Mutations in a minibinder against L-sorbose 1-phosphate reductase

Target, bacterial L-sorbose 1-phosphate reductase (possibly one domain of it): MQTTTALRLYGKRDLRLETFELPAMQDDEILARVVTDSLCLSSWKEANQGEDHKKVPDDVATNPIIIGHEFCGEIIAVGKKWQHKFHAGQRYVIQANLQLPDRPDCPGYSFPWIGGEATHVVIPNEVMEQDWFAFLGRRYLV

Starting design, a 68-residue minibinder: MKDKIKLRIKYKDGTIVDYTYDEDEVSEERIKKIMGDLILNNPDVKSVKSYVEYPDYDNEEYKEYFDR

This is the structural model for those sequences.
Amino acid sequence: MQTTTALRLYGKRDLRLETFELPAMQDDEILARVVTDSLCLSSWKEANQGEDHKKVPDDVATNPIIIGHEFCGEIIAVGKKWQHKFHAGQRYVIQANLQLPDRPDCPGYSFPWIGGEATHVVIPNEVMEQDWFAFLGRRYLV
Amino acid sequence: MKDKIKLRIKYKDGTIVDYTYDEDEVSEERIKKIMGDLILNNPDVKSVKSYVEYPDYDNEEYKEYFDR
Repeated sequence: MQTTTALRLYGKRDLRLETFELPAMQDDEILARVVTDSLCLSSWKEANQGEDHKKVPDDVATNPIIIGHEFCGEIIAVGKKWQHKFHAGQRYVIQANLQLPDRPDCPGYSFPWIGGEATHVVIPNEVMEQDWFAFLGRRYLV
Repeated sequence: MKDKIKLRIKYKDGTIVDYTYDEDEVSEERIKKIMGDLILNNPDVKSVKSYVEYPDYDNEEYKEYFDR
């Protein structure tokens, strides 16, 4: 079990920094660390609106999400399904406003285990199904 | 040799302010708290970014651990 420290949204303007264990990575998921992360006016709007935000779950007061919808990092472990494409040590990017098919859900708004304001994340299969990897060329990550 | 954390604050007026911290000055966890406070409580802030800077060979920690 991987420990993470993350900024969780519980409601309107209710951001809490908490340390907790991530769920065990499934065969179709990826365990990763976060290296570069960002908050912006969209994050401010999200935090102010809380459960009234269209992408934030209605039950956020009991099931908080991790904020931060744009971030980069390094893969720690790769579930079996994805091992033909990705490997530990590889760098990754979660691009802003990544949208899932048929859902308003987005990393940094809608998920309890992935968001940019965490030290570690579990990337779920539905996010993995998107083309979210990009070469990370930022000077500060080399 | 130490990891560094850079915090870049962009203000609505276009001003950019950079802070750089050594790992032992401010923890990664503390930086996330600072970012949250800035975005929520400072109306002049447009965005905040955190960069954890690893030297290219900053597997030295892993190397020392695994090669002992």

Every structure and effect described here was predicted, and none was measured.

The first mutant, p.Gly36Trp/p.Ile39Lys, was far inferior to the starting design by the score, and no reliable complex was predicted. In the binder's first helix, Gly36 had grazed the target's Leu7, Leu15 and Leu39, while Ile39 had packed against the target's Leu39 and Cys40. A bulky ring may not have fitted this greasy patch, or a charge may have been costly to bury there.

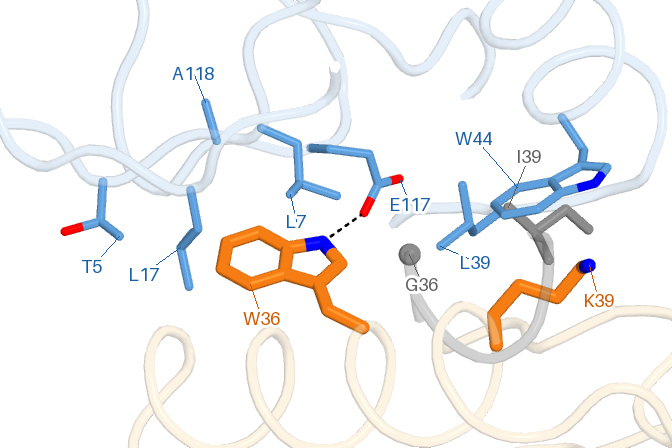
The p.Gly36Trp/p.Ile39Lys sites near target Leu7, Leu17, Leu39 and Trp44, with old side chains gray, new ones orange and target residues blue. Here and below, any dashes link polar atoms that lie close in one sampled model; some don't hold up in repeat predictions, and the text doesn't count them.

For p.Glu29Arg/p.Lys46Ile, the predicted effect was strongly negative, with no trustworthy binding mode. Glu29, in the first helix, had rested on the target's Thr5 and Thr119. Lys46, in the third strand, had formed a backbone hydrogen bond with the target's Leu41. Isoleucine can make that bond too, so the old contacts offered no clear cause.

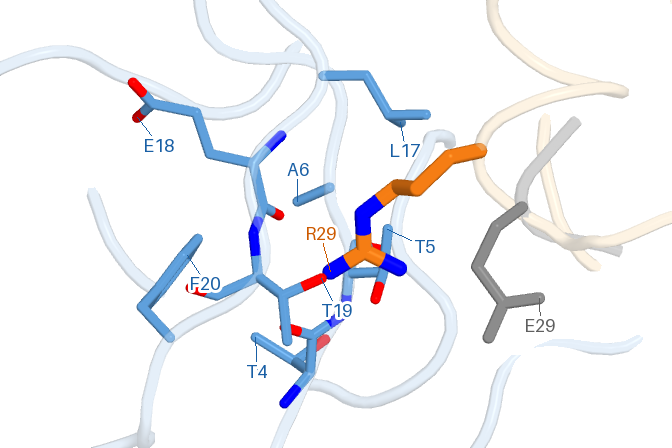
The p.Glu29Arg mutation, laid onto the earlier design's pose, near target Thr5, Leu17 and Glu18.

The mutant p.Met35Gln/p.Ser50Tyr was computed to be unfavorable. Met35, in the first helix, had lain across the target's Asp37, Ser38 and Leu39, and glutamine replaced that packing with a hydrogen bond to Asp37. Tyr50, in the third strand, kept the backbone bond to Asp37 and packed against it, but its binder neighbors Tyr51 and Val52 lost their packing. The new polar contacts apparently did not repay the lost nonpolar ones.

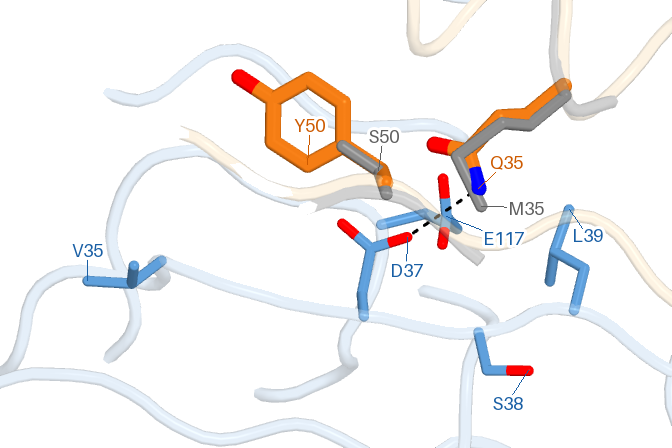
The p.Met35Gln/p.Ser50Tyr sites with target Asp37, Ser38 and Leu39.

With p.Glu60Ser, the predicted effect was strongly positive, and this became the best design so far. Neither residue at this second-helix position made steady contact with the target. Elsewhere, binder Tyr57 gained a hydrogen bond and Glu61 a salt bridge, both to the target's Arg91, and binder Leu40 reached the target's Ala47, while Tyr51 and Val52 lost packing. The benefit seemed indirect. Removing a charge from an acidic stretch may have let it settle against the target.

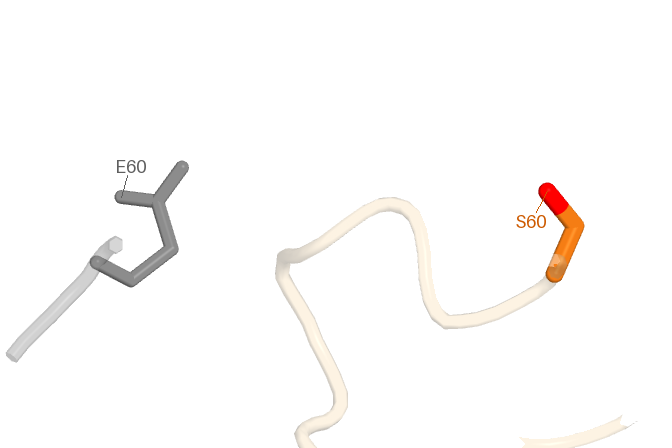
The p.Glu60Ser site, with the old binder laid onto the new pose and no target residue close enough to draw.

Next, p.Leu40Lys/p.Ser50Thr proved far inferior by the score and gave no dependable complex. Leu40, in the first helix, had packed on the target's Leu15 and Ala47, with its backbone bonded to Arg13. Ser50 had hydrogen-bonded to the target's Asp37 through both backbone and side chain. A charge on the nonpolar patch or an extra methyl beside Asp37 could have been responsible.

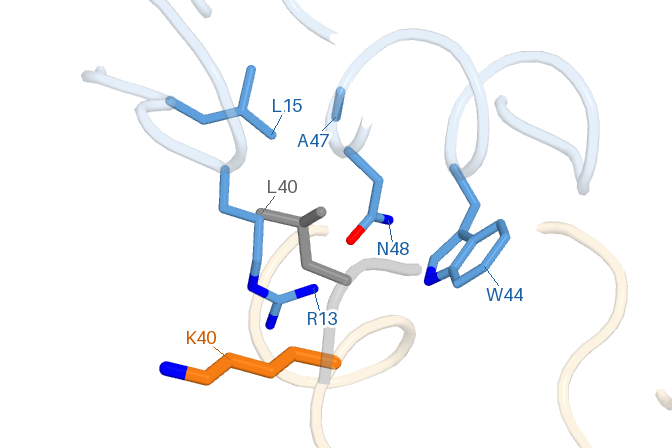
The p.Leu40Lys mutation, laid onto the earlier design's pose, near target Arg13, Leu15 and Ala47.

The pair p.Glu28Asp/p.Tyr57Phe was computed to be highly unfavorable. Asp28, in the first helix, touched the target's Thr119 as glutamate had. In the loop, Phe57 still lay against the target's Arg91 but, lacking a hydroxyl, lost the hydrogen bonds to Glu74 and Arg91. Binder Glu29, Leu40 and Val48 also lost packing. A polar tip at position 57 may have mattered, though its share could not be separated.

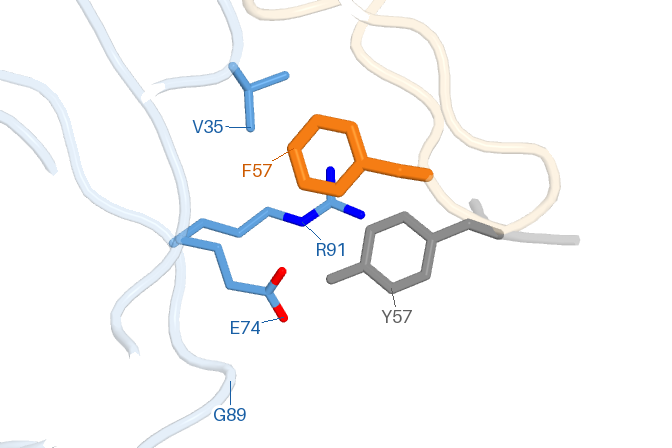
The p.Tyr57Phe mutation with target Glu74 and Arg91.

The predicted effect of p.Glu29Thr/p.Glu64Tyr was strongly negative, and the binder could not be placed with confidence. Glu29 had contacted the target's Thr5 and Thr119, and Glu64, in the second helix, had packed on the target's Tyr140. Both mutations removed a negative charge, but without a reliable structure the cause remained open.

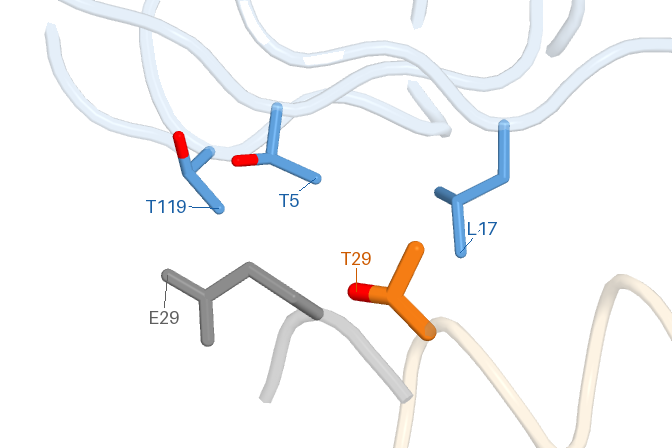
The p.Glu29Thr mutation near target Thr5, Leu17 and Thr119.

By the score, p.Ile39Leu/p.Asp58Tyr was far inferior. The binder's new leucine kept contact with the target's Leu39 but shifted from Cys40 toward Ser43 and Trp44. In the loop, Tyr58 only brushed the target's Arg91, to which the Asp58 backbone had been bonded. Binder Asn41 and Tyr57 also lost hydrogen bonds, to the target's Arg13 and Glu74 respectively, suggesting that both ends of the interface had loosened.

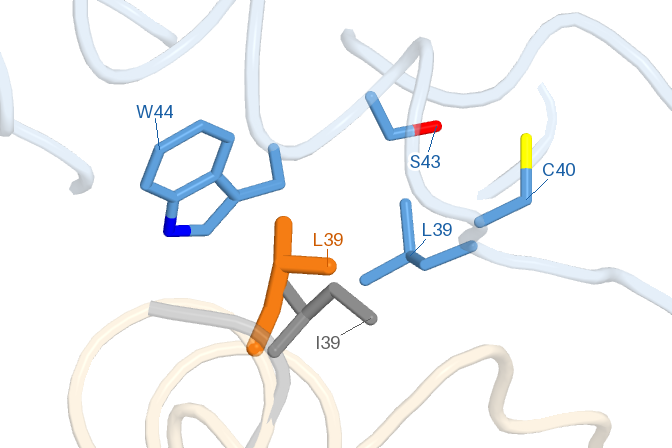
The p.Ile39Leu mutation with target Leu39, Cys40, Ser43 and Trp44.

On its own, p.Glu64Ala was computed to be highly unfavorable. Alanine did not reach the target's Tyr140, where glutamate had packed. Binder Tyr57 lost its bonds to the target's Glu74 and Arg91, and Ser50 lost its side-chain bond to Asp37, although Lys32 gained a salt bridge with the target's Glu117. Glu64 may have helped position the second helix and the loop before it.

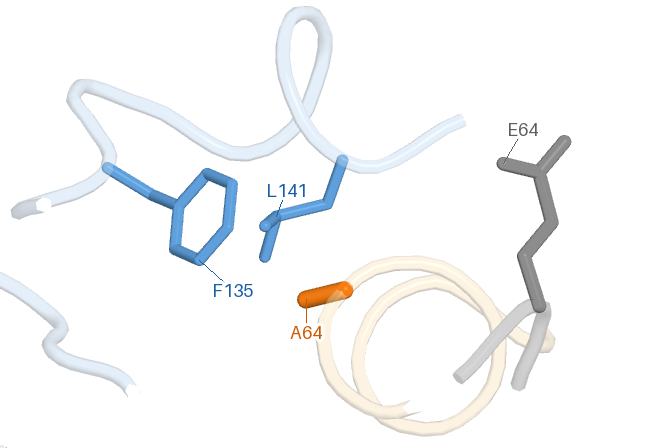
The p.Glu64Ala site, with the old binder laid onto the new pose, near target Phe135 and Leu141.

The double charge reversal p.Glu29Lys/p.Arg68Glu had an essentially neutral predicted effect and was not kept. Lys29 retained contact with the target's Thr5 but not Thr119. At the binder's C-terminus, Arg68 had paired with the target's Glu70 and touched Tyr140, whereas Glu68 paired with Arg139. Unless the mutations offset each other, neither position required its original charge.

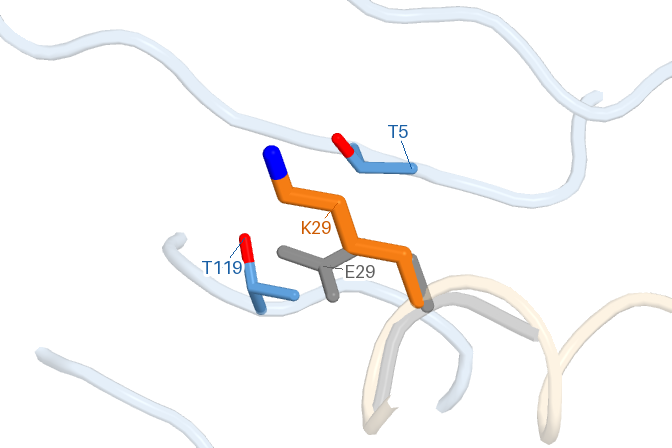
The p.Glu29Lys mutation with target Thr5 and Thr119.

For p.Met35Pro/p.Tyr57Ser, the predicted effect was strongly negative. Pro35 held on to the target's Leu39 but lost Asp37 and Ser38, and Ser57 gave up tyrosine's contacts with the target's Glu74 and Arg91. Binder Tyr62 gained a hydrogen bond to Arg91, but Glu29, Leu40 and Val48 lost packing. Proline may have distorted the first helix, and serine was probably too short to reach the target.

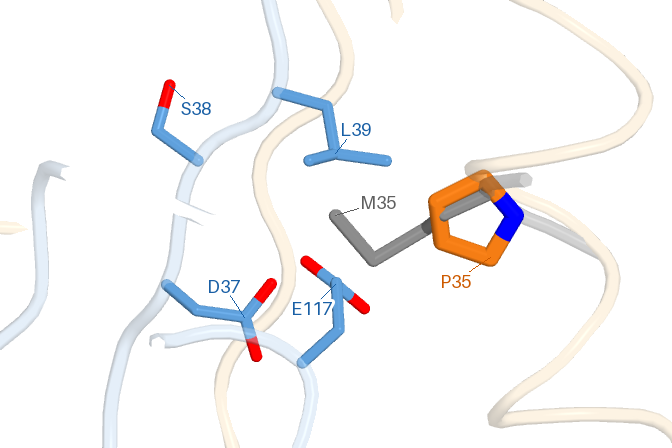
The p.Met35Pro mutation near target Asp37, Ser38 and Leu39.

The mutant p.Ser47Lys/p.Val52Ile was superior by the score and became the best design so far, retaining Ser60. Both mutations lay in the third strand. Lys47 preserved serine's packing on the target's Cys40 and added a salt bridge to Glu70, while Ile52 kept the backbone bond to the target's Val35. Binder Glu28 also gained a salt bridge with the target's Arg33. Lysine's reach to an acidic partner was a plausible benefit, but neither mutation was tested alone.

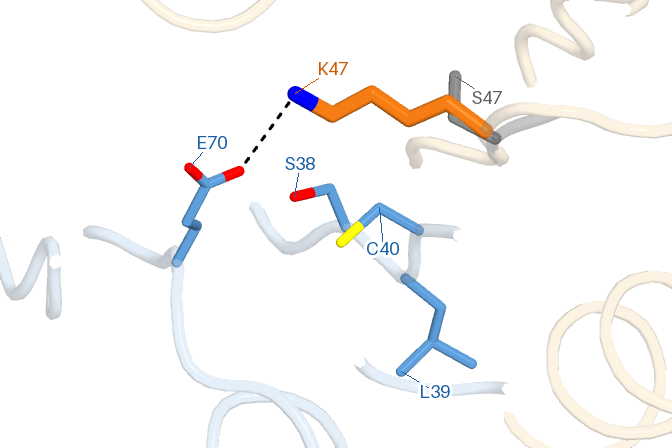
The p.Ser47Lys mutation with target Cys40 and Glu70.

The combination p.Met35Ile/p.Gly36Tyr was computed to be highly unfavorable and yielded no credible complex. Met35 had covered the target's Asp37, Ser38 and Leu39, and Gly36 had sat just off Leu7, Leu15 and Leu39. As with tryptophan earlier, a ring at position 36 may have kept the helix from approaching, although the branched isoleucine could also have fitted poorly.

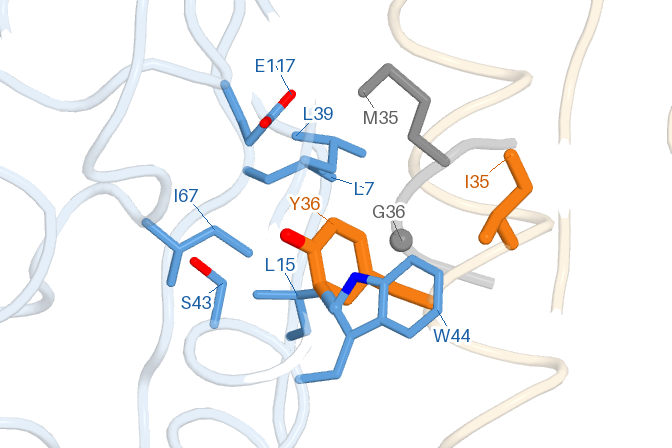
The p.Met35Ile/p.Gly36Tyr sites near target Leu7, Leu15, Leu39 and Trp44.

The score placed p.Glu29Asp/p.Met35Asn far below the best design so far. Asp29 touched the target's Thr5 but no longer Thr119. Asn35 exchanged methionine's packing for hydrogen bonds to the target's Asp37 and Glu117, and binder Val48 lost its packing on the target's Leu39. As with glutamine, polar bonds at position 35 seemed a poor substitute for a long nonpolar side chain.

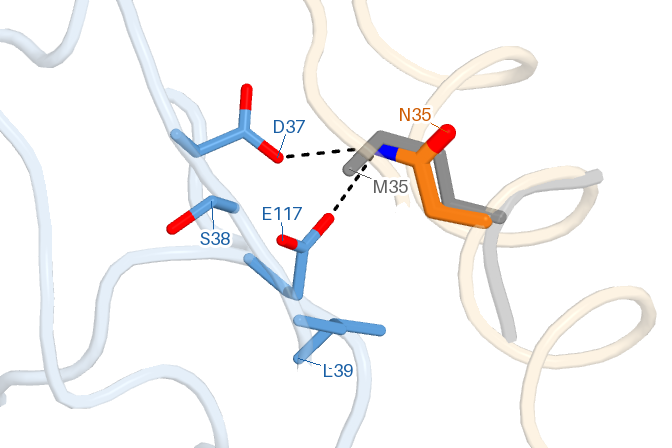
The p.Met35Asn mutation with target Asp37, Leu39 and Glu117.

The predicted effect of p.Leu40Phe/p.Ile52Leu was strongly negative. Phe40 packed on the target's Leu15, Trp44 and Ala47 but lost leucine's contacts with Arg13, and binder Asn41 lost its hydrogen bond to that arginine. Leu52 kept the backbone bond to the target's Val35 and packed against it. The larger ring may have displaced the end of the helix, though leucine's weaker preference for strands could have contributed.

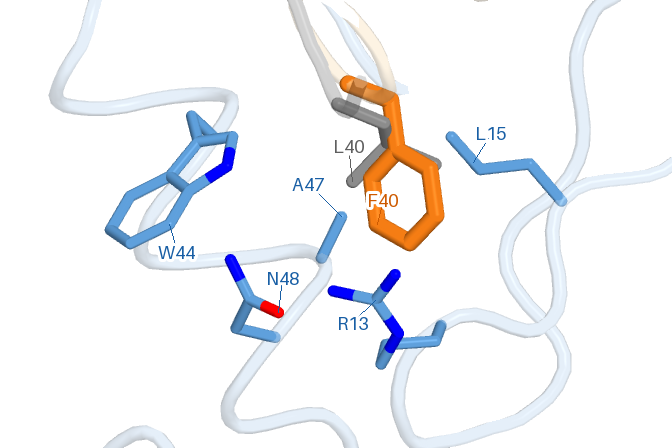
The p.Leu40Phe mutation with target Arg13, Leu15, Trp44 and Ala47.

The pair p.Glu28Phe/p.Tyr51Met was computed to be favorable and became the best design so far, retaining Lys47, Ile52 and Ser60. Phe28 gave up glutamate's salt bridge with the target's Arg33 and contact with Thr119, and packed on Val34 and Val35 instead. In the third strand, Met51 settled on the target's Thr36, which tyrosine had only skimmed. Better nonpolar packing probably outweighed the lost charge pair, but the credit could not be divided.

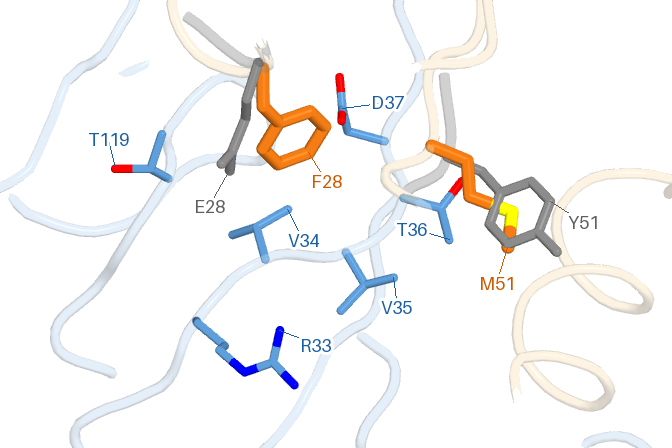
The p.Glu28Phe/p.Tyr51Met sites with target Arg33, Val34, Val35 and Thr36.

With p.Arg68Gln, the score was practically unchanged, and the mutation was not adopted. Arginine had touched the target's Tyr140, while glutamine had no lasting partner. Together with the earlier glutamate at this position, this suggested that the terminal side chain contributed little.

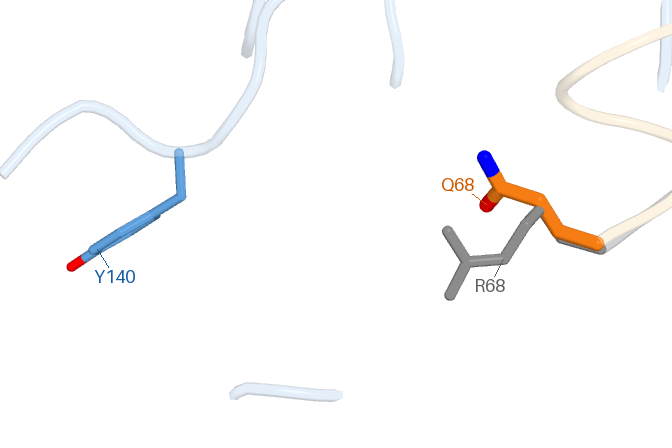
The p.Arg68Gln mutation near target Tyr140.

The mutant p.Leu40Val was computed to be about neutral and was not carried forward. Valine still touched the target's Arg13 but lost the backbone bond to it and the packing on Leu15 and Ala47. Those contacts thus appeared dispensable here. If position 40 caused the earlier setbacks with lysine and phenylalanine, added charge or bulk was the likelier reason.

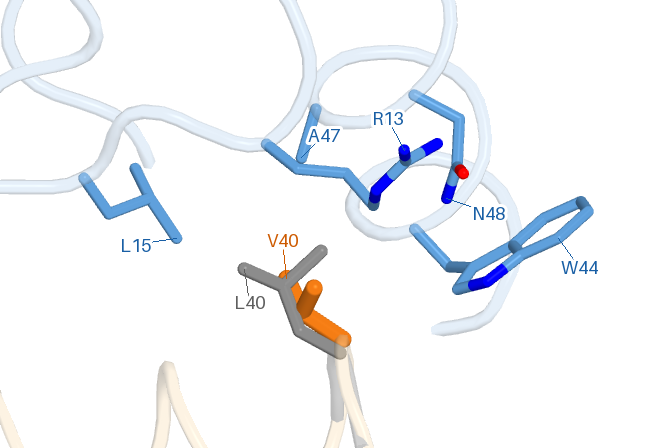
The p.Leu40Val mutation near target Arg13, Leu15 and Ala47.

For p.Tyr57Glu, the predicted effect was negligible, so tyrosine stayed. Tyr57 had hydrogen-bonded to the target's Arg33 and Glu74 and packed on Arg91. Glutamate formed a salt bridge with Arg33 but sat close to the like-charged Glu74, and these effects may have canceled. The ring was evidently not essential, and a polar group with enough reach may have sufficed.

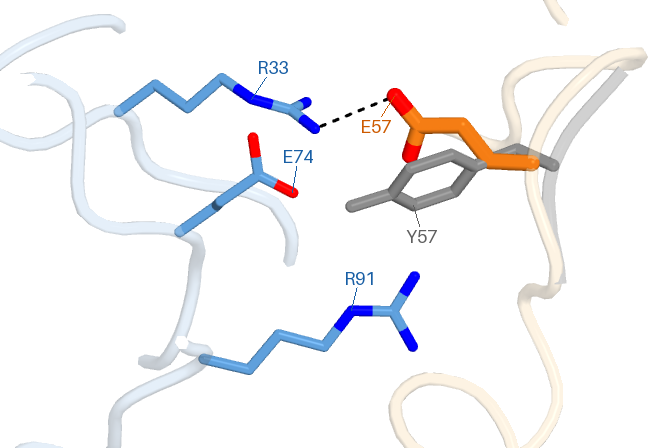
The p.Tyr57Glu mutation with target Arg33, Glu74 and Arg91.

The best design overall carried p.Glu28Phe/p.Ser47Lys/p.Tyr51Met/p.Val52Ile/p.Glu60Ser. It was far superior to the starting design by the score, and its interface was predicted with confidence.

Final design: MKDKIKLRIKYKDGTIVDYTYDEDEVSFERIKKIMGDLILNNPDVKKVKSMIEYPDYDNSEYKEYFDR

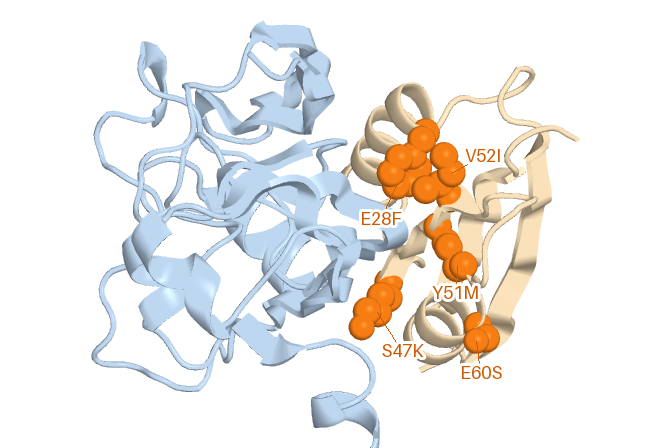
The whole final complex, with the target pale blue, the binder pale orange and side chains that differ from the start as orange spheres.

The predictions favored a binder whose third strand paired with the target's backbone, through binder positions 46, 48, 50 and 52 facing target Leu41, Leu39, Asp37 and Val35. Along it they favored a small hydroxyl at 50 beside the target's Asp37, lysine at 47 near Glu70, methionine at 51 over Thr36 and a branched nonpolar residue at 52. In the first helix they favored phenylalanine at 28 against the target's Val34 and Val35, methionine at 35, glycine at 36 and isoleucine at 39 around the target's Leu39, and leucine or valine at 40 beside Arg13. Most of these preferences came from paired mutations and remained inferences.

Near the target's Arg33, Glu74 and Arg91, the predictions favored a long, polar-tipped residue at binder position 57. In the final model, binder Glu61 paired with Arg91, and Tyr62 and Tyr65 packed around the target's Cys72 and Leu136, though none of these was mutated. Single mutations supported serine over glutamate at 60 and glutamate over alanine at 64, while position 68 was tolerant. The changes to avoid, on these predictions, were rings at 36, polar residues or proline at 35, charge at 39 or 40, extra bulk at 40, and side chains at 57 too short or too nonpolar to bond with the target.